# Designing a nanobody against an NTF2 family protein

The surface this nanobody covers is a patch of β-strands rich in tryptophan and tyrosine, bordered by loops carrying acidic and small hydrophobic residues. It belongs to the target, a nuclear transport factor 2 (NTF2) family protein from Flavobacteriales. Every structure and outcome described here is computed, not measured.

Target sequence: MKPYLTPLKATALALCIALFACNAPTESTLPTSSGFSPEDGPVYFGSEASVQLVKDIDAAWAAEDMEQLASFFADTCVFDWYDGNRYEGPEGFIGRIMADTLDNDWDFQWAYSVDANLDEAGDWVHAGFDVVSSKDSVEVEHAWFQEWYYIEGGKVLYWYNMKGTRPN

Starting nanobody: QVQLQESGGGLVQPGGSLRLSCAASGSTIGLKSMGWYRQAPGKQREQVATISLAGTTKYADSVKGRFTISRDNAKNTVYLQMNSLKPEDTAVYYCNAKTVVFFFRTTSSWGQGTQVTVSS

Predicted complex (target, then binder):
């Protein structure tokens, strides 16, 4: 059975659409922005696609699929770790992850993307994680991690993490 | 640090063509975009064309349809094919590379420039 509107109901629907358009929020022709970058320009919201890439990275990392995980990063990607060490390229990143002797279990809590320069391709994604680390099935640490990703053309070009102390 | 070596400039008649090349050497860690800028005497340096690591291009309106930027990532080399050259294209052409060096921080590296002269 196919639903359809009679001419009278179609007229009423068109009028309701027009009235809702009149009462709807005015669409902005300018990008929403706040804050400033190191170049003293405004910061804009980035794309959902960039956030989705970070979700896909998290899924590959959690699945321990190191080949897929590495595929999200450019060969030129720089990884700055919270301890002050720098790793270069996907191989350096995977090597650091695999050298970790702790069992890490995390909860991906939030992410958002920003665009620090509308004239350049690329977004920064900020992501937060609650992390429990264990050794031999004994919890040794509960920490708050934040990560920043610079994403351009569907690849990460720069990665940075921070580790926060949680209150007792 | 990225170091840039340009080549391919010279003297050409109006309507002619030139192909500029710029090879990046040294560390390419954090390298994102490369491009070409130009500066005519008495004028400010202006963007001509840029290309991202993924191949996304951007052109100045004055060169659209005449100039083509391309990139060979295996060689870390960017090219500018310049066709239908005009006297107003006469300038020193500079290669540029942009690198993400830290959180929210990008820096530029520049070549020494190559002269393009289009005689009227």
């Amino acid at each position: 059975m196919k639903p359809y509107l009679t001419p009278l109901k179609a007229t009423a629907l068109a009028l309701c659409i027009a009235l809702f358009a009149c009462n709807a929020p005015t669409e902005s022709t300018l990008p929403t922005s706040s804050g400033f970058s190191p170049e003293d320009g405004p910061v804009y919201f980035g794309s959902e696609a960039s956030v989705q890439l970070v979700k896909d990275i998290d899924a590959a990392w959690a699945a321990e699929d190191m080949e897929q995980l590495a595929s999200f990063f450019a060969d030129t990607c720089v990884f700055d770790w919270y301890d002050g060490n720098r790793y270069e390229g996907p191989e350096g990143f995977i090597g650091r992850i695999m050298a970790d002797t702790l069992d890490n279990d995390w909860d991906f809590q939030w992410a958002y993307s920003v665009d620090a320069n509308l004239d350049e391709a690329g977004d920064w994604v900020h992501a937060g994680f609650d992390v429990v680390s264990s050794k031999d099935s004994v919890e040794v640490e509960h920490a708050w991690f934040q990560e920043w990703y610079y994403i351009e053309g569907g690849k990460v070009l720069y990665w940075y993490n921070m580790k926060g102390t949680r209150p007792n | 640090q990225v170091q840039l070596q340009e080549s391919g400039g010279g003297l050409v008649q109006p309507g002619g063509s030139l192909r500029l090349s710029c090879a990046a050497s040294g560390s390419t860690i954090g390298l994102k975009s490369m491009g070409w800028y130009r500066q005519a005497p008495g004028k400010q340096r202006e963007q001509v064309a840029t290309i991202s690591l993924a191949g996304t291009t951007k052109y100045a309106d004055s060169v659209k349809g005449r100039f083509t930027i391309s990139r060979d990532n295996a060689k870390n080399t960017v090219y500018l094919q310049m066709n239908s050259l005009k006297p107003e294209d006469t300038a020193v052409y500079y290669c540029n590379a942009k690198t993400v060096v830290f959180f929210f921080r990008t820096t530029s590296s520049w070549g020494q420039g190559t002269q393009v002269t289009v005689s009227s």

Numbering is sequential along each chain and follows no antibody scheme. All edits are in the nanobody's binding loops, CDR1, CDR2 and CDR3. Each round starts from the reference, the best design so far, and is compared with it.

## Round 1: F102G

F102 in CDR3 only grazes target D80, W124 and Y158. What happens when its side chain is removed?

Prediction: The modelled interface holds steady, and the reference stays. G102 still brushes target W124 and Y158, so the ring appears to contribute little here.

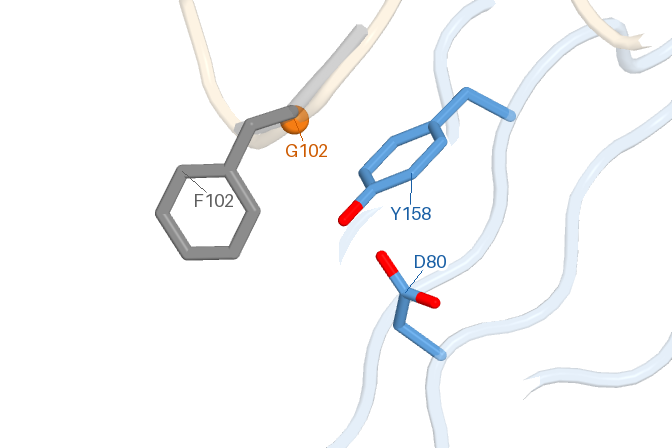
F102G beside target D80 and Y158, with the old side chain in gray, the new residue in orange and target residues in blue. Here and below, any dashes link polar atoms that lie close in one sampled model; only those that persist from model to model count as bonds in the text.

## Round 2: G30I

G30 in CDR1 forms a backbone-to-backbone hydrogen bond with target T76. How does isoleucine fare there?

Prediction: Predicted affinity falls sharply, and no reliable binding arrangement emerges. A branched side chain may crowd this close approach or disfavor a backbone shape that glycine allows.

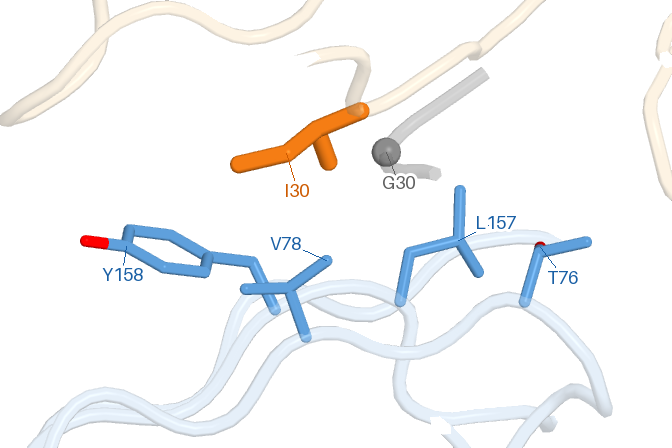
G30I with target T76, V78, L157 and Y158.

## Round 3: G30A + F104N

G30 bonds to the backbone of target T76, while F104 in CDR3 nestles among target P38, V114, A116, W124 and W148. What do alanine and asparagine do?

Prediction: The modelled interface deteriorates severely, leaving the nanobody's placement uncertain. Polar asparagine probably suits that hydrophobic pocket poorly, though losing the glycine could also matter.

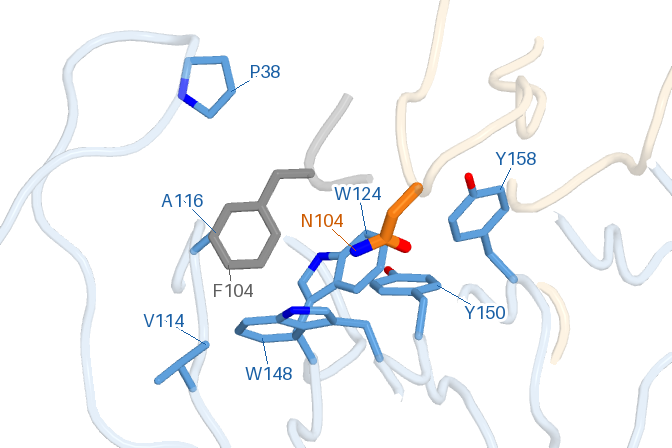
F104N, overlaid on the reference pose, with target P38, V114, A116, W124 and W148.

## Round 4: V100Y + F102M + F104Q

In CDR3, V100 rests against target W124, Y150 and Y158, F102 makes glancing contact, and F104 occupies the pocket. What follows from changing all three?

Prediction: There is a large fall in predicted affinity, with no dependable pose. Glutamine may be too polar for the pocket, or tyrosine too bulky at position 100.

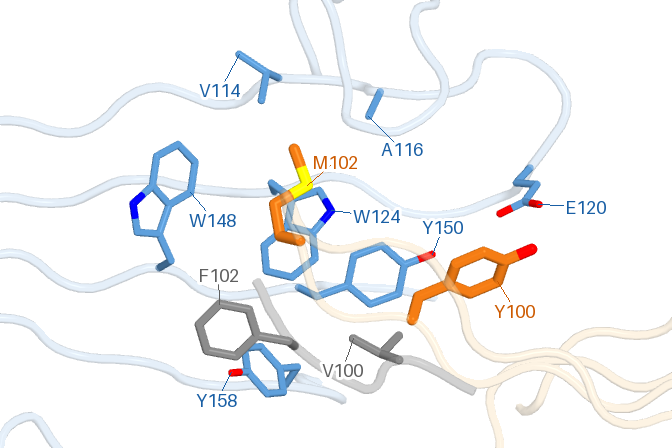
F102M and V100Y, overlaid on the reference pose, near target W124, W148, Y150 and Y158.

## Round 5: G30N + F102W + F104W

G30 meets target T76, F102 skims the aromatic strands, and F104 lies against target W124 and W148. How do larger residues compare?

Prediction: Predicted affinity falls, and the contacts cannot be assigned with confidence. Tryptophan preserves aromatic character but may not fit, and asparagine could disturb CDR1.

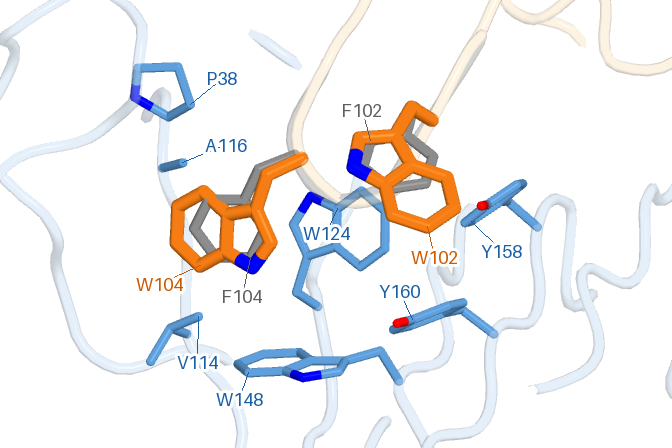
F104W and F102W with target P38, W124, W148, Y158 and Y160.

## Round 6: G30T + F104R + R105V

G30 bonds to target T76, F104 sits in the pocket, and its CDR3 neighbor R105 just reaches target P38. What if arginine moves to 104, with threonine at 30 and valine at 105?

Prediction: The modelled interface deteriorates greatly, and no clear pose remains. Burying a charge among hydrophobic residues is a plausible cost, but the edits' effects cannot be separated.

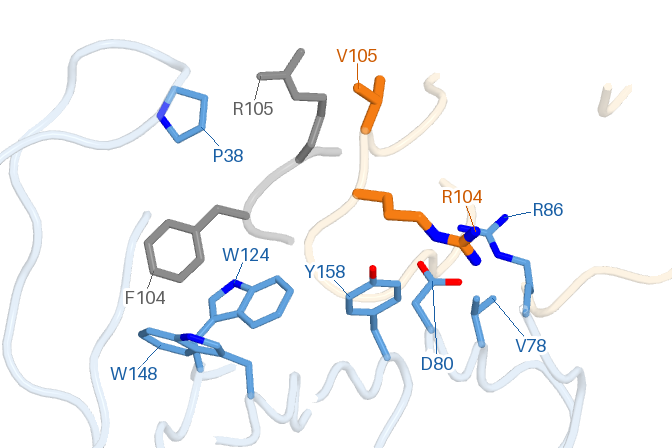
F104R and R105V, overlaid on the reference pose, with target P38, D80, R86, W124 and W148.

## Round 7: F103P + F104G

F103 in CDR3 contacts target W124 and Y160, and its backbone hydrogen-bonds to target Y158. F104 fills the adjacent pocket. What happens without either ring?

Prediction: Predicted affinity falls steeply, with no trustworthy placement. Glycine would leave the pocket empty and proline restricts the backbone, but this round alone cannot apportion the loss.

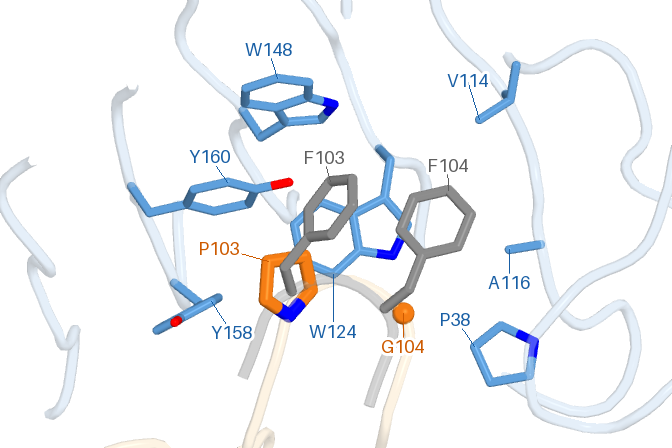
F103P and F104G with target P38, W124, W148, Y158 and Y160.

## Round 8: F102I + F103L + F104V

These phenylalanines all lie near target W124, with F103 and F104 packed against it. Can aliphatic side chains stand in for them?

Prediction: The modelled interface deteriorates badly, and the pose is unresolved. Hydrophobicity alone seems insufficient along this stretch, where size and shape probably count too.

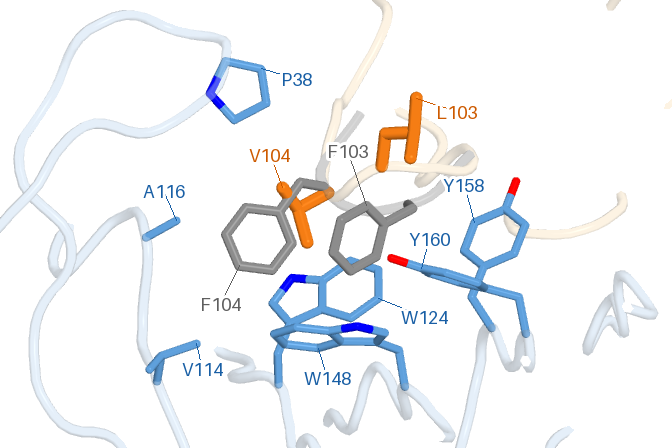
F104V and F103L with target V114, A116, W124, W148 and Y160.

## Round 9: F103P

F103 leans on target W124 and Y160 and bonds through its backbone to target Y158. What does proline do by itself?

Prediction: Predicted affinity rises, and this design becomes the reference. P103 lies against target W124, W148, Y158 and Y160, although binder V101 loses its backbone hydrogen bond to target R86. Proline often stacks well on aromatic rings and may also steady the loop. This points to F104G as the damaging edit in round 7.

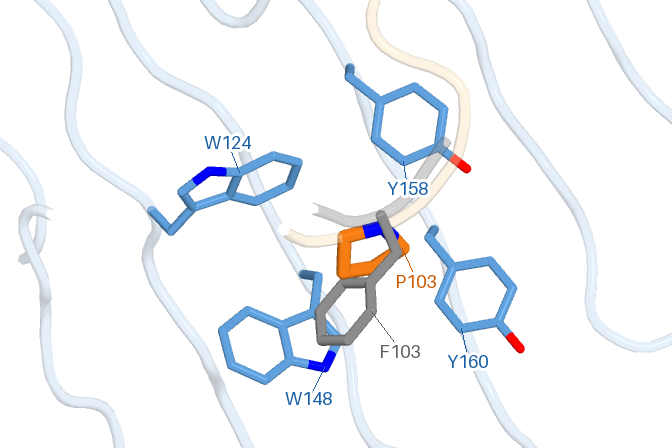
F103P among target W124, W148, Y158 and Y160.

## Round 10: V100G + P103L

V100 now contacts target W124 and Y158, and P103 sits in the same aromatic cluster. How do glycine and leucine perform?

Prediction: Predicted affinity falls far below that of the reference, and no convincing complex forms. Both edits could loosen CDR3, and glycine also removes a packing side chain.

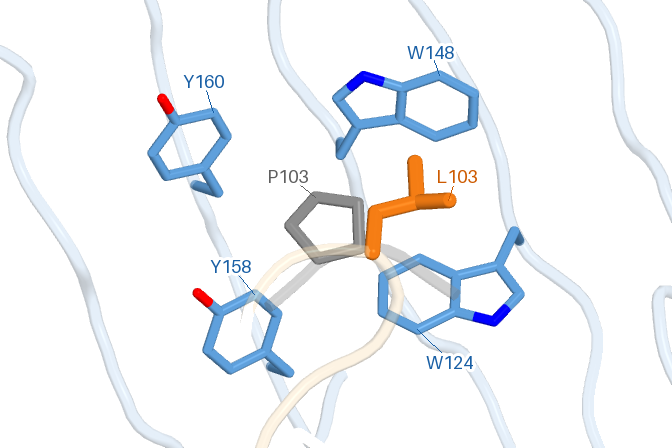
P103L, overlaid on the reference pose, with target W124, W148, Y158 and Y160.

## Round 11: T106P

T106 in CDR3 lightly touches target E39. What is the effect of proline here?

Prediction: The modelled interface deteriorates. P106 still only grazes target E39, while binder K98 gains contact with target E120 and binder L53 loses its packing against target L157. These distant changes suggest that proline shifts how the nanobody sits.

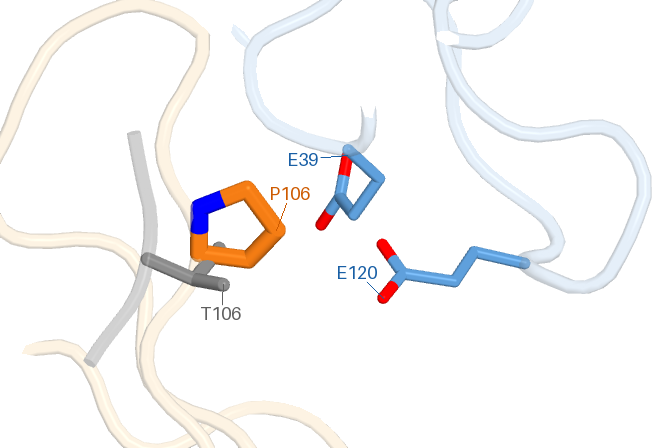
T106P near target E39 and E120.

## Round 12: L53F + T106S

L53 in CDR2 rests on target L157, and T106 brushes target E39. What comes of enlarging the first and trimming the second?

Prediction: The modelled interface improves, and both edits enter the reference. F53 contacts target A74, K155 and L157, and its backbone hydrogen-bonds to target E152. S106 has no consistent partner in this design. The ring's broader reach is the likelier explanation, though neither edit is tested alone.

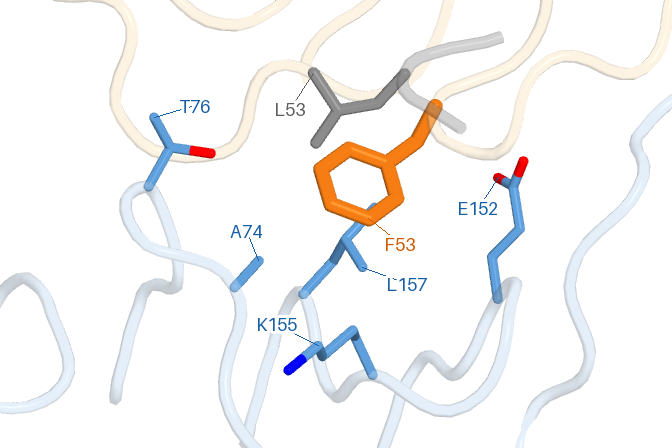
L53F with target A74, T76, E152, K155 and L157.

## Round 13: K32Y

K32 in CDR1 forms a salt bridge with target E120 and lies along target Y150. How does tyrosine compare?

Prediction: A large fall in predicted affinity follows, and the binding mode becomes uncertain. Neutral tyrosine cannot form the salt bridge, so lost charge is a likely cause, perhaps along with added bulk.

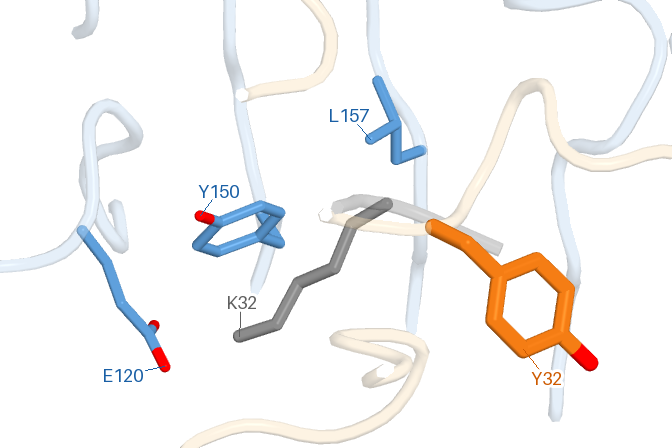
K32Y, overlaid on the reference pose, with target E120, Y150 and L157.

## Round 14: L31I

L31 in CDR1 now makes only faint contact with target T76 and L157. Does its isomer behave differently?

Prediction: Predicted affinity is essentially unchanged, and the edit is not kept. I31 grazes target L157. In CDR3, F102 gains packing against target W124, W148 and Y158, while P103 loses it against target W148, Y158 and Y160. These shifts may offset each other.

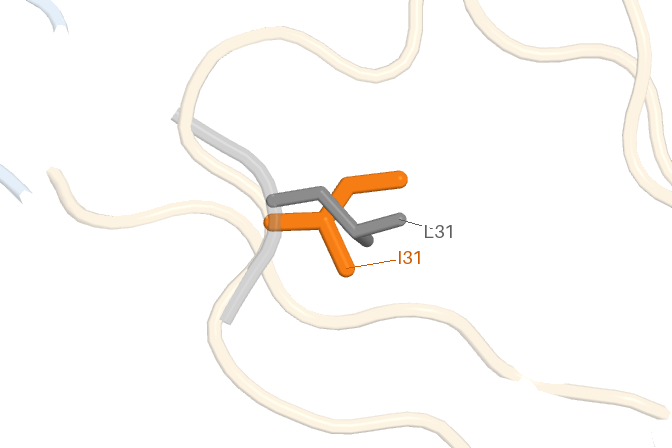
L31I, with no target residue near enough to be drawn.

## Round 15: T28V + V100I

T28 in CDR1 skims target T76, and V100 presses against target W124 and Y158. What do more hydrophobic replacements bring?

Prediction: The modelled interface stays about level, so the reference stands. V28 remains peripheral, and I100 extends its packing to target Y150 without an evident benefit.

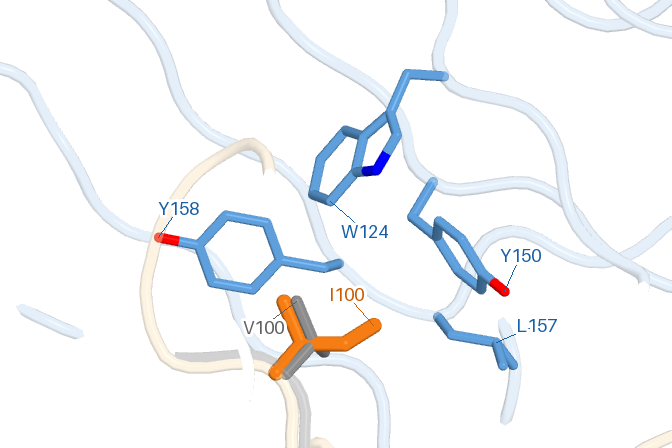
V100I with target W124, Y150, L157 and Y158.

## Round 16: I29F + S33R + V100I

In CDR1, I29 lies against target T76, V78 and E88, while S33 has no regular partner. V100 contacts target W124 and Y158. What happens when all three grow?

Prediction: Predicted affinity rises, and all three edits join the reference. R33 forms a salt bridge with target E120, F29 keeps isoleucine's partners, and I100 adds target Y150. Binder F53 loses its packing against target K155. Because V100I brings no clear gain in round 15, the new charge pair is a plausible cause, but no variant isolates it.

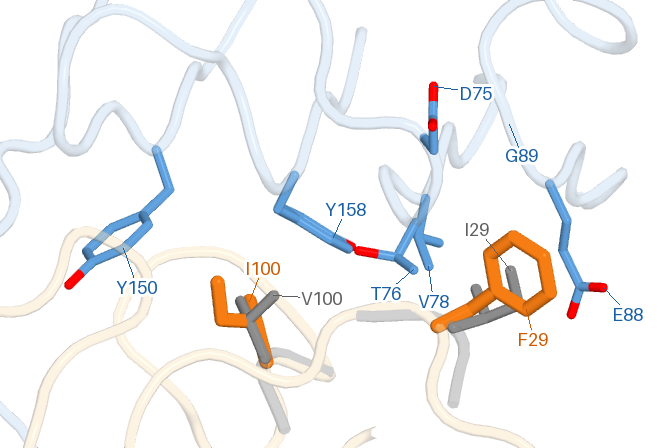
I29F and V100I with target T76, V78, E88, Y150 and Y158.

## Round 17: F104L

F104 is surrounded by target P38, V114, A116, W124 and W148. How does leucine fare in this pocket?

Prediction: Predicted affinity hardly moves, and the reference keeps phenylalanine. L104 packs only against target W124 and W148, and binder P103 loses its packing against target W124. A sizeable hydrophobic side chain against the tryptophans may be enough in this design.

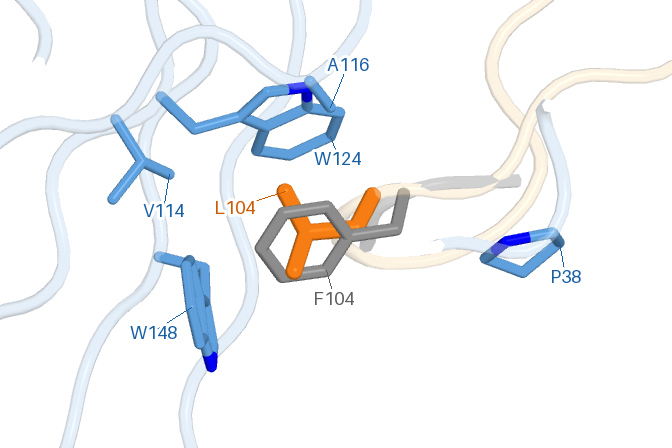
F104L with target P38, V114, A116, W124 and W148.

## The resulting design

The best design comes from round 16 and carries I29F + S33R + L53F + V100I + F103P + T106S. Its predicted affinity is far above that of the start, and its interface is modelled with confidence.

Final nanobody: QVQLQESGGGLVQPGGSLRLSCAASGSTFGLKRMGWYRQAPGKQREQVATISFAGTTKYADSVKGRFTISRDNAKNTVYLQMNSLKPEDTAVYYCNAKTIVFPFRSTSSWGQGTQVTVSS

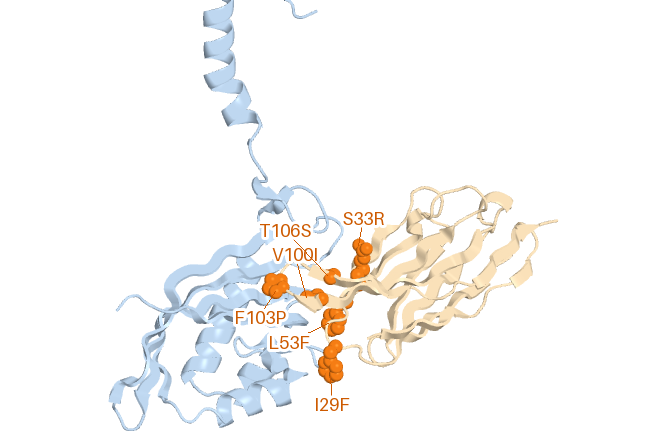
The whole final complex, with the target in pale blue, the nanobody in pale orange and side chains that differ from the start as orange spheres.

## What this target wants from a binder

On the aromatic strands, the predictions favor a closely fitted, hydrophobic CDR3. Binder position 103 does best with proline, against target W124, W148, Y158 and Y160. Position 104 accepts phenylalanine or leucine, and position 100 valine or isoleucine.

Along the acidic loops, they favor positive charge. In the final model, binder K32 and R33 pair with target E120, binder K98 with target E39 and E120, and binder K58 with target D119, although K58 and K98 are never varied.

At the edges, the favored design keeps binder G30 against the backbone of target T76, with a hydrophobic residue at 29 beside target V78. Binder F53 covers target A74 and L157, while CDR2 hydrogen-bonds to target E152.

The predictions argue against isoleucine at binder position 30, tyrosine at 32 and proline at 106. They also disfavor other replacements of G30, glycine or tyrosine at 100, leucine at 103, and small, polar, charged or oversized residues at 104, though that evidence comes from combined edits.